The target was a Bradyrhizobium protein of the SMP-30/gluconolactonase/LRE family, possibly a single domain of it: MTNGIDLSPEGVTLYVSESNSRQVWAYRLDGSKLLDPRLIRGFADFEVDGLRTDVDGRIYLARLSAGTIAVIGADGSLEREIPLRGKEPTNLTFGGPDGKTVFVTQKDGGFIEAFRVGRPGREPCLQMPRIC

The starting design was an 85-residue minibinder: DDEIIFSIEINGKILFELTKNGDFHPIRVKEMIEIIKELGGEKPDKESMEKMFEKLKKEYGLSDEEARNFLIIYTLIYYSYLFLF

The two are predicted to dock like this:
């Protein structure tokens, strides 16, 4: 089941998370077609959910029950795992005045938490090129 | 650092505040949903988001930046809690 979907900064690669297999996959976009599936990274435990990319191609991935956002390079390397207040992150998005705030939803909570990162999200950069 | 770099206040109530470190009072999703309903919130698409952006500025006095970030959070809530999955 695909829960997260976003584009590489160049707009030519589509990343998807497959929650049941705990995997992140990349596809090359060709018009409306998804080609050349490539496994980016799998996790041995805890499901995965929403994902978003930053301007440098890092993939931010919600790891349900792990209580973290995993930061994954486009090559599949795990650069860091950011601990959250809640244990059940489901989705995330970049925002804030400089695009460097990550807002995260919690499955069981009536709350959203946030943390700061060093590079803006891909989407905020498209809308505010100056912050890139 | 505890300096507030961004906040949204509607009808005299602070919905959330953000520090440079990202620490803030958690956003109460219930309170956001109440405001979304008052705004006539539906599935976020370009037209509805543009209408809501103008309503937030005109009816609630939000700046462009405040309204934009309210809509970012609204979209996140919509797809995470209300109408997706």
């Amino acid at each position: 089941m695909t829960n997260g979907i976003d584009l590489s900064p160049e707009g030519v690669t589509l990343y998807v998370s497959e929650s049941n297999s705990r995997q992140v996959w990349a596809y090359r976009l060709d018009g409306s077609k998804l080609l050349d599936p490539r496994l980016i990274r799998g996790f041995a435990d805890f499901e995965v959910d929403g994902l978003r990319t930053d301007v440098d191609g890092r993939i931010y991935l919600a790891r349900l029950s792990a209580g973290t956002i995993a930061v994954i390079g486009a090559d599949g390397s795990l650069e860091r795992e950011i601990p959250l207040r809640g244990k059940e992150p489901t989705n995330l998005t970049f925002g804030g005045p400089d695009g460097k705030t990550v807002f995260v939803t919690q499955k069981d909570g009536g709350f959203i938490e946030a943390f700061r990162v060093g590079r803006p999200g891909r989407e905020p950069c498209l809308q505010m090129p100056r912050i890139c | 650092d505890d300096e507030i770099i961004f906040s949204i206040e509607i009808n005299g109530k602070i919905l959330f505040e953000l520090t440079k470190n990202g620490d803030f009072h958690p956003i109460r999703v219930k309170e956001m949903i109440e405001i979304i309903k008052e705004l006539g919130g539906e599935k976020p698409d370009k037209e509805s988001m543009e209408k809501m952006f103008e309503k937030l500025k005109k009816e609630y006095g939000l700046s462009d930046e405040e309204a934009r970030n309210f809509l970012i959070i609204y979209t996140l809530i919509y797809y995470s809690y209300l109408f997706l999955f």

The site covered the target's strands around Thr93, Phe103 and Ile112, plus nearby loops. The binder met it with three strands, the loop that followed them and its third helix. Every structure and outcome here was computed, and no binding was measured.

## Trial 1: Gly22→Val

The Gly22→Val variant was predicted to keep its affinity. Gly22, in the binder's third strand, only grazed the target's Ala114 and Arg116, and valine made no consistent contact. Farther away, the binder's Met49, Glu50 and Phe53 picked up contacts with the target's C-terminal tail while Arg68 lost one. The starting sequence remained the working design.

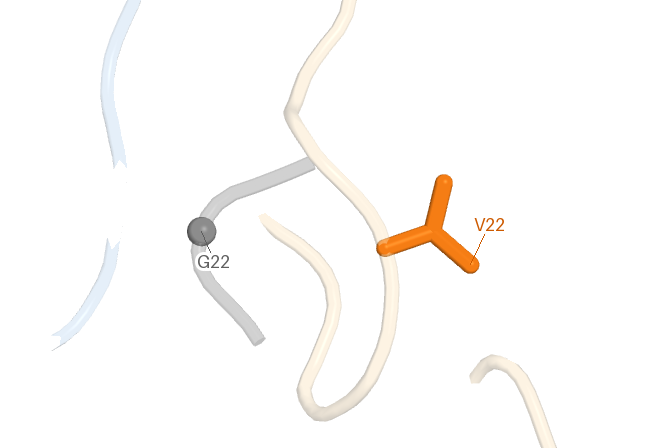
Gly22→Val, with the old binder overlaid on the new pose, in the close-up colours of gray for old, orange for new and blue for target residues, none of which is near enough to appear here. In every panel, a dashed line is a polar contact in that particular model; the description keeps to bonds found in a majority of the models.

## Trial 2: Phe24→Tyr

Phe24→Tyr made predicted binding stronger. This third-strand phenylalanine had rested against the target's Glu113 and Ala114, with a backbone hydrogen bond to Arg85. Tyrosine kept the Glu113 contact, and both hydrogen-bonded to Arg85 and lay against it. A ring with a hydroxyl plausibly suited this charged patch. The tail contacts also shifted, but the same shift had brought no benefit in trial 1. Tyr24 joined the working design.

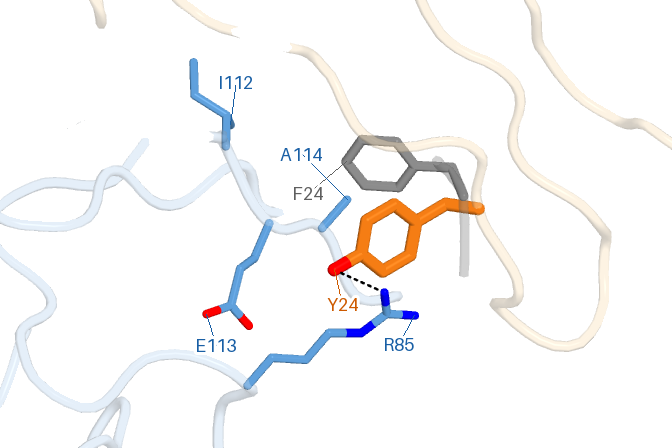
Phe24→Tyr beside the target's Arg85, Ile112, Glu113 and Ala114.

## Trial 3: Ile5→Leu

With Ile5→Leu, the binder was expected to bind about as strongly as the working design. Leucine preserved this first-strand position's contact with the target's Arg116 and added Pro97, while the binder's Phe6 reached the target's Phe103. The two similar hydrophobic side chains seemed interchangeable here, and Ile5 stayed.

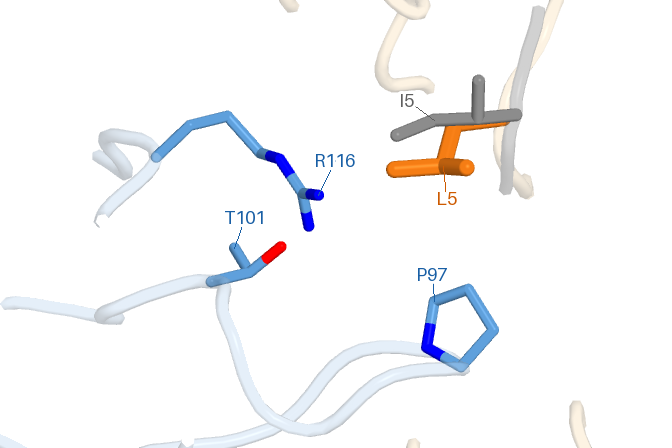
Ile5→Leu with the target's Pro97, Thr101 and Arg116.

## Trial 4: Leu76→Lys

For Leu76→Lys, the prediction was much looser binding. Leu76 projected from the third helix into a patch formed by the target's Asn91, Leu92, Thr93, Phe103, Thr105 and Ile112. With lysine, the binder could not be placed reliably. Burying a charge in this largely nonpolar setting was probably costly, and the mutation was dropped.

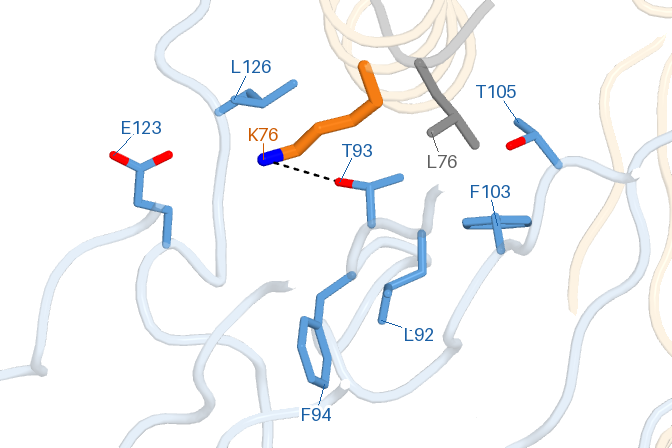
Leu76→Lys with target residues including Leu92, Thr93, Phe103 and Thr105.

## Trial 5: Leu18→Asp and Leu76→Ser

There was reason to expect that Leu18→Asp with Leu76→Ser would weaken binding greatly. Leu18, in the second strand, had lain against the target's Thr101 and Arg116. Aspartate put a charge there, while serine was likely too small and polar to fill Leu76's place. No dependable pose emerged, and the blame could not be divided. Both leucines stayed.

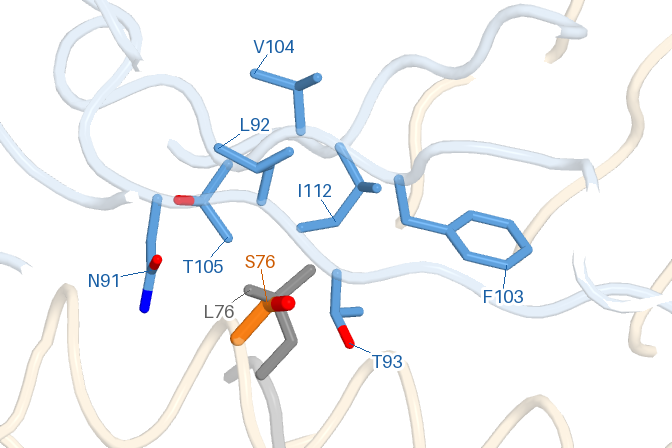
Leu76→Ser among target residues including Asn91, Thr93, Phe103, Thr105 and Ile112.

## Trial 6: Ile73→Tyr and Leu76→His

The variant carrying Ile73→Tyr and Leu76→His lost much of its predicted affinity. The original residues, a helical turn apart, both touched the target's Phe103. Two polar rings may have crowded that surface, but the variant's pose was too uncertain to tell. Neither was kept.

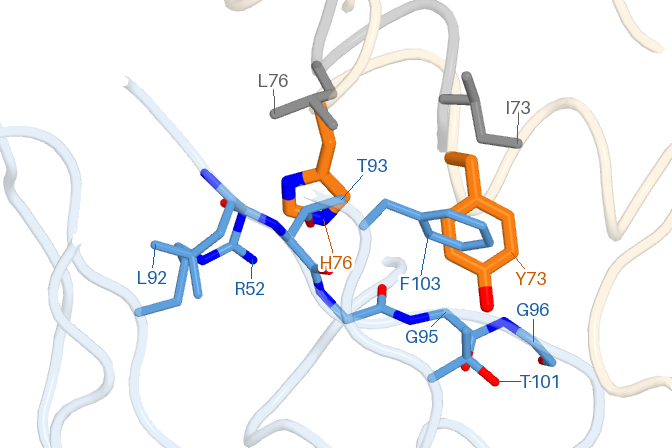
Ile73→Tyr and Leu76→His, overlaid on the earlier design's pose, near the target's Thr93, Phe94, Thr101 and Phe103.

## Trial 7: Lys46→Glu

Lys46→Glu made no real difference to computed binding. Lysine, in the second helix, had only brushed the target's Gln127 and Pro129. Glutamate formed a salt bridge with the target's Arg130, and the binder's Glu50 and Arg68 gained contacts with Ile131 beside it. An exposed charge pair competes with water, which may explain the lack of benefit. Lys46 stayed.

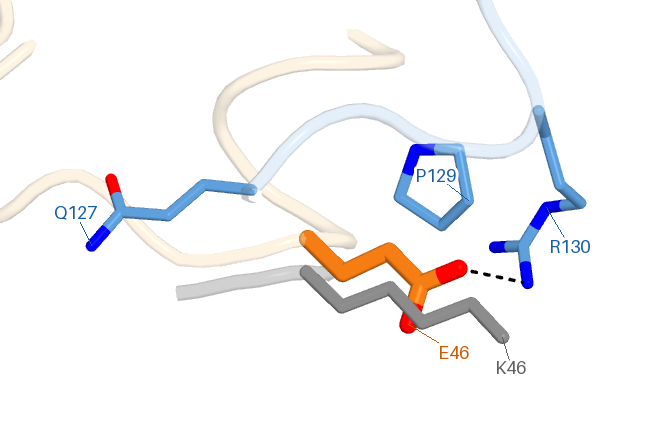
Lys46→Glu near the target's Gln127, Pro129 and Arg130.

## Trial 8: Tyr24→Phe and Tyr81→Thr

Given Tyr24→Phe and Tyr81→Thr, the binder was predicted to bind far less strongly. Phe24 lay along the target's Ile112, Glu113 and Ala114 but lost Arg85. Tyr81, just past the third helix, had covered the target's Thr105 and Gly109 and hydrogen-bonded to the Gln106 backbone. Threonine held none of these, and the binder's Phe16, Ile27 and Val29 each lost a contact too.

Undoing trial 2 presumably cost something, and losing the ring at 81 probably added to it. Both tyrosines were retained.

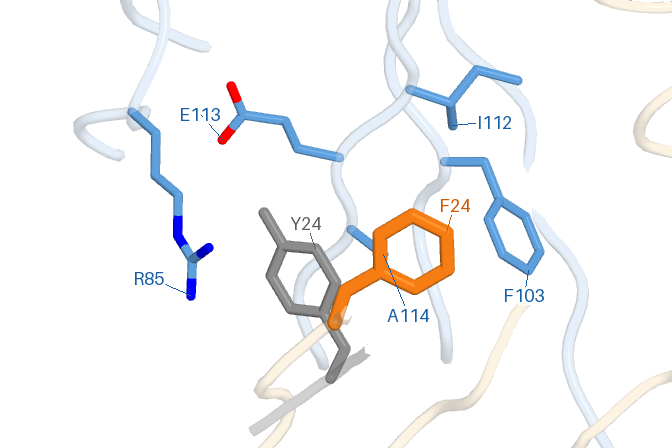
Tyr24→Phe with the target's Arg85, Phe103, Ile112, Glu113 and Ala114.

## Trial 9: Ile27→Leu and Arg68→Gln

For Ile27→Leu with Arg68→Gln, the modelled result was looser binding. In the loop after the third strand, Leu27 kept the backbone hydrogen bond and packing with the target's Ile112 but let go of Phe103. On the third helix, Arg68 had touched the target's Cys125, Ile131 and Cys132, whereas glutamine barely reached Met128. The binder's Leu76 also lost touch with Ile112. Either mutation could have loosened the fit, and both were discarded.

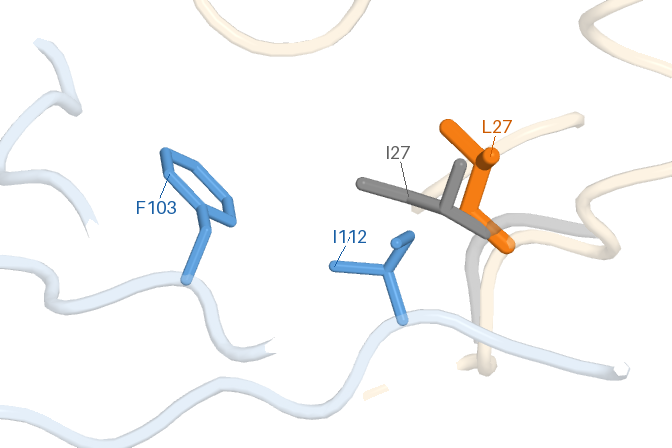
Ile27→Leu beside the target's Phe103 and Ile112.

## Trial 10: Glu65→Asp

Glu65→Asp was expected to leave binding about where it was. Glutamate, on the third helix, had leaned on the target's Pro97, which the shorter aspartate hardly reached. An acidic side chain apparently gained little from touching that nonpolar ring. Glu65 stayed.

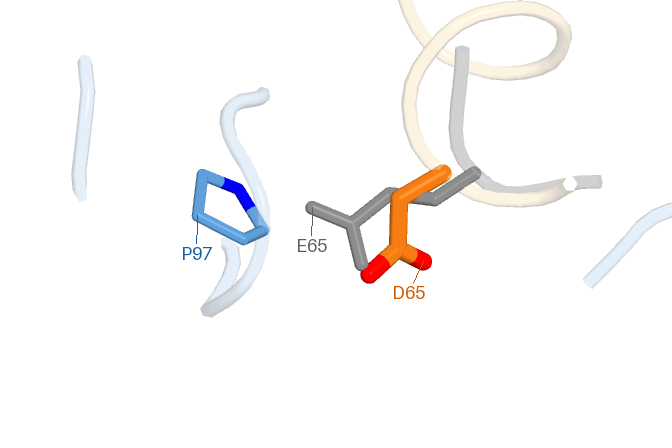
Glu65→Asp next to the target's Pro97.

## Trial 11: Glu50→Met

The Glu50→Met variant kept its predicted affinity. This second-helix position lost its salt bridge to the target's Arg130, and methionine found no lasting partner. The binder's Met49 left the target's Met128, while its Arg28 gained Phe111. As in trial 7, pairing with Arg130 seemed to matter little, and the working design was unchanged.

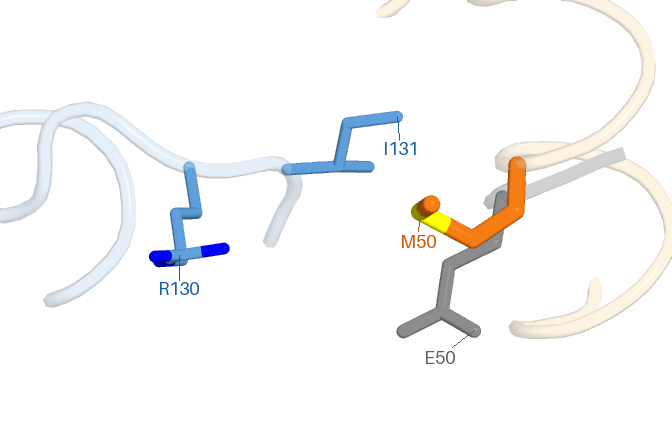
Glu50→Met near the target's Arg130 and Ile131.

## Trial 12: Leu71→Ala and Tyr81→Met

Leu71→Ala with Tyr81→Met made computed binding much weaker. Leu71, on the third helix, had touched the target's Met128, and Tyr81 had covered Thr105 and Gly109. Alanine removed hydrophobic bulk, and methionine traded a flat ring for a flexible chain. With no trustworthy pose, their effects could not be separated, and neither was adopted.

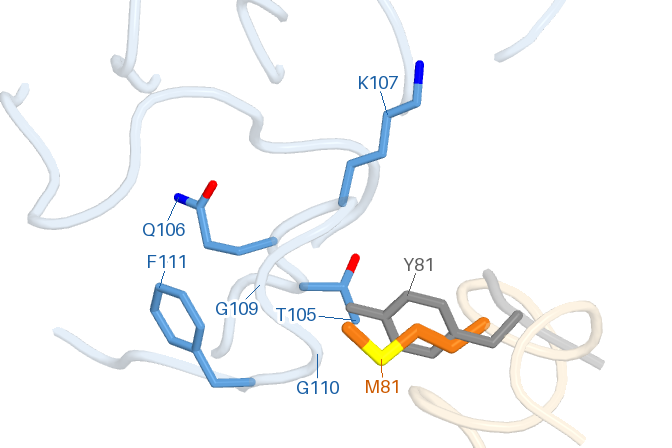
Tyr81→Met near the target's Thr105, Gln106, Gly109 and Phe111.

## Trial 13: Ile5→Leu and Phe6→Tyr

With Ile5→Leu and Phe6→Tyr, the binder was expected to hold the target far less strongly. Leu5 still touched the target's Arg116, and Tyr6 still met Gly96 and Pro97, although the binder's Val29, Met49 and Glu50 lost contacts elsewhere. These changes did not readily explain so large a drop. Since Ile5→Leu alone had been neutral, suspicion fell on the added hydroxyl or on the combination. Both were dropped.

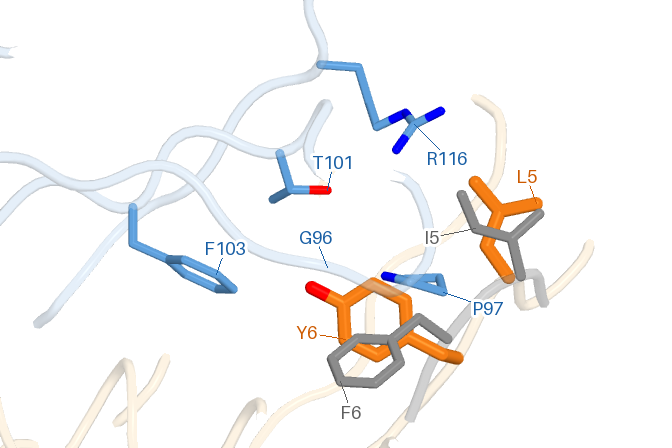
Ile5→Leu and Phe6→Tyr with the target's Gly96, Pro97, Thr101, Phe103 and Arg116.

## Trial 14: Glu65→Leu and Tyr81→Phe

For Glu65→Leu with Tyr81→Phe, the prediction was tighter binding. Leucine offered the target's Pro97 a nonpolar partner in place of an acid. Phe81 kept a ring on the target's Thr105 while giving up Gly109 and the hydrogen bond to Gln106. The binder's Asp23 formed a salt bridge with the target's Arg85 as Tyr24 released it, and Met49 lost its tail contact.

Better hydrophobic matching was a plausible cause, though neither mutation was tested alone. Both entered the working design.

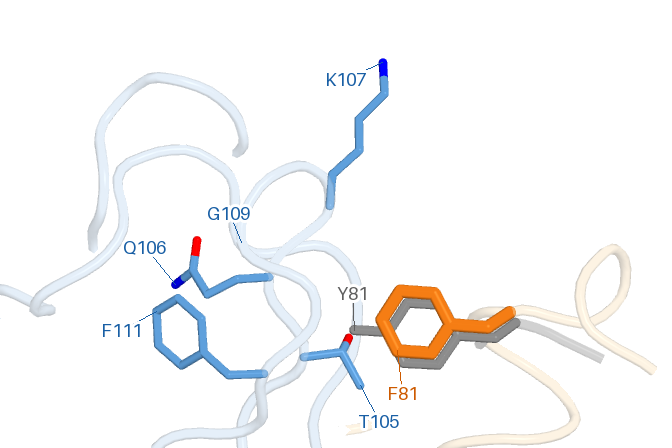
Tyr81→Phe near the target's Thr105, Gln106, Gly109 and Phe111.

## Trial 15: Leu65→Tyr and Leu76→Ser

There was reason to expect much weaker binding from Leu65→Tyr with Leu76→Ser. Tyrosine brought a larger side chain to the position facing the target's Pro97, and serine again removed the leucine from the patch around Phe103. The binder had no convincing placement, as with every Leu76 replacement before it. That made serine the likelier cause, without clearing tyrosine. Neither was kept.

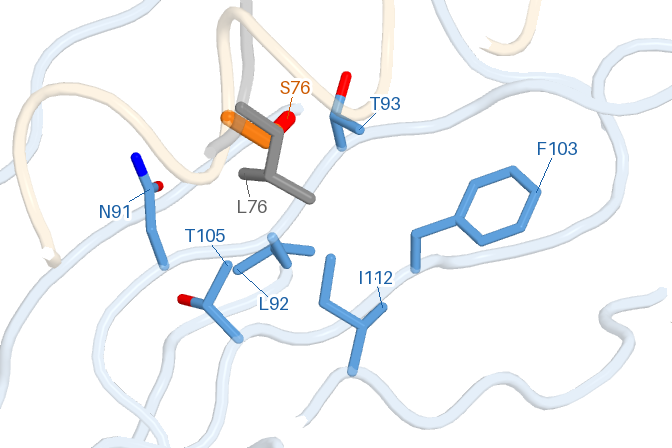
Leu76→Ser among the target's Asn91, Leu92, Thr93, Phe103, Thr105 and Ile112.

## Trial 16: Gly22→Asp and Phe81→Ser

The variant with Gly22→Asp and Phe81→Ser lost affinity in the model. Where glycine had skimmed the target's surface, Asp22 made a salt bridge to Arg85, and the binder's Met49, Glu50 and Phe53 gained tail contacts. Ser81, however, lost the packing against the target's Thr105. Removing the ring may have outweighed those gains, though Asp22 could also have hurt. Both were set aside.

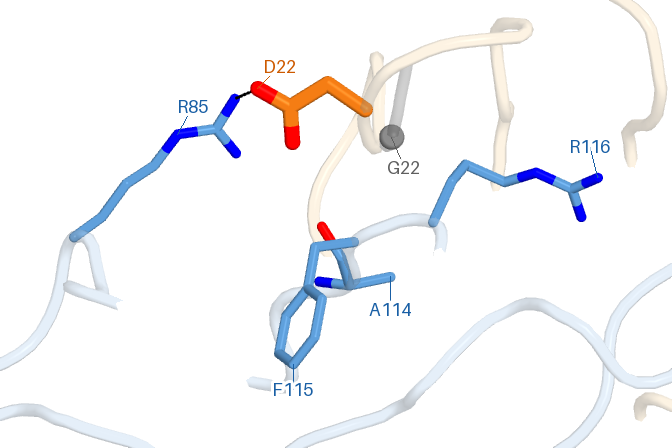
Gly22→Asp with the target's Arg85, Ala114, Phe115 and Arg116.

## Trial 17: Gly22→Ser

Gly22→Ser made predicted binding weaker. Like glycine, serine only grazed the target's Ala114 and Arg116. The binder's Ile5 gained a contact with Arg116, and its Val29 lost one with Ile112. The contacts offered no clear explanation, and size alone was an unlikely one, since valine had been tolerated in the starting design. Gly22 stayed.

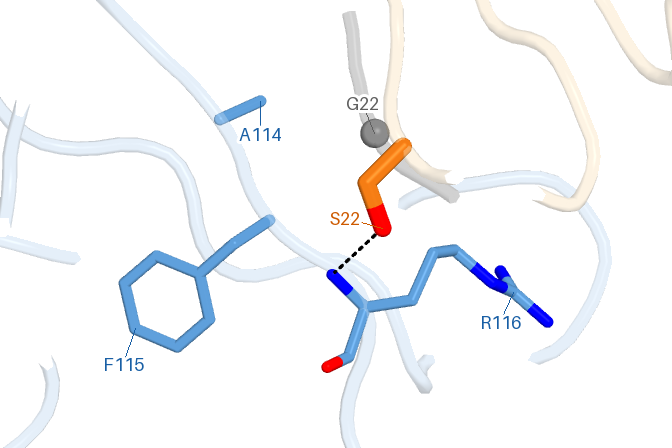
Gly22→Ser beside the target's Ala114, Phe115 and Arg116.

## The final design

The best design came from trial 14 and carried Phe24→Tyr, Glu65→Leu and Tyr81→Phe. It had a confidently modelled interface and was predicted to bind far better than the start.

Its sequence was: DDEIIFSIEINGKILFELTKNGDYHPIRVKEMIEIIKELGGEKPDKESMEKMFEKLKKEYGLSDLEARNFLIIYTLIYYSFLFLF

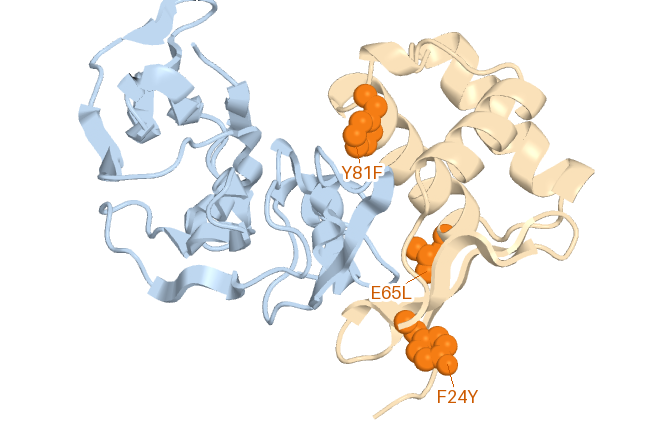
The final complex, with the target in pale blue, the binder in pale orange and the side chains that differ from the start as orange spheres.

## What the target wanted

The predictions favored a hydrophobic face against the target's Phe103, Thr105 and Ile112. The binder's Leu76 sat at its centre, with Phe16, Ile27, Ile73 and Ile77 around it. Backbone hydrogen bonds from Ile27 and Val29 to the target's Ile112 and Gly110 held one edge, while the binder's Asn69 and Ser80 bonded to the target's Gly96 and Asn91.

Around that core, the favored designs had nonpolar Phe6, Leu18 and Leu65 by the target's Pro97, an aromatic ring at binder position 81 over Thr105, and tyrosine at position 24 near Arg85. Much of this evidence came from paired mutations, so individual contributions remained uncertain.

The predictions argued most strongly against charged or polar replacements for Leu76. Variants without a ring at 81 also fared poorly, as did those with tyrosine at 6 or serine at 22. Making or breaking salt bridges to the target's Arg130 barely changed predicted binding, so the models favored a well-fitted hydrophobic centre over extra contacts at the rim.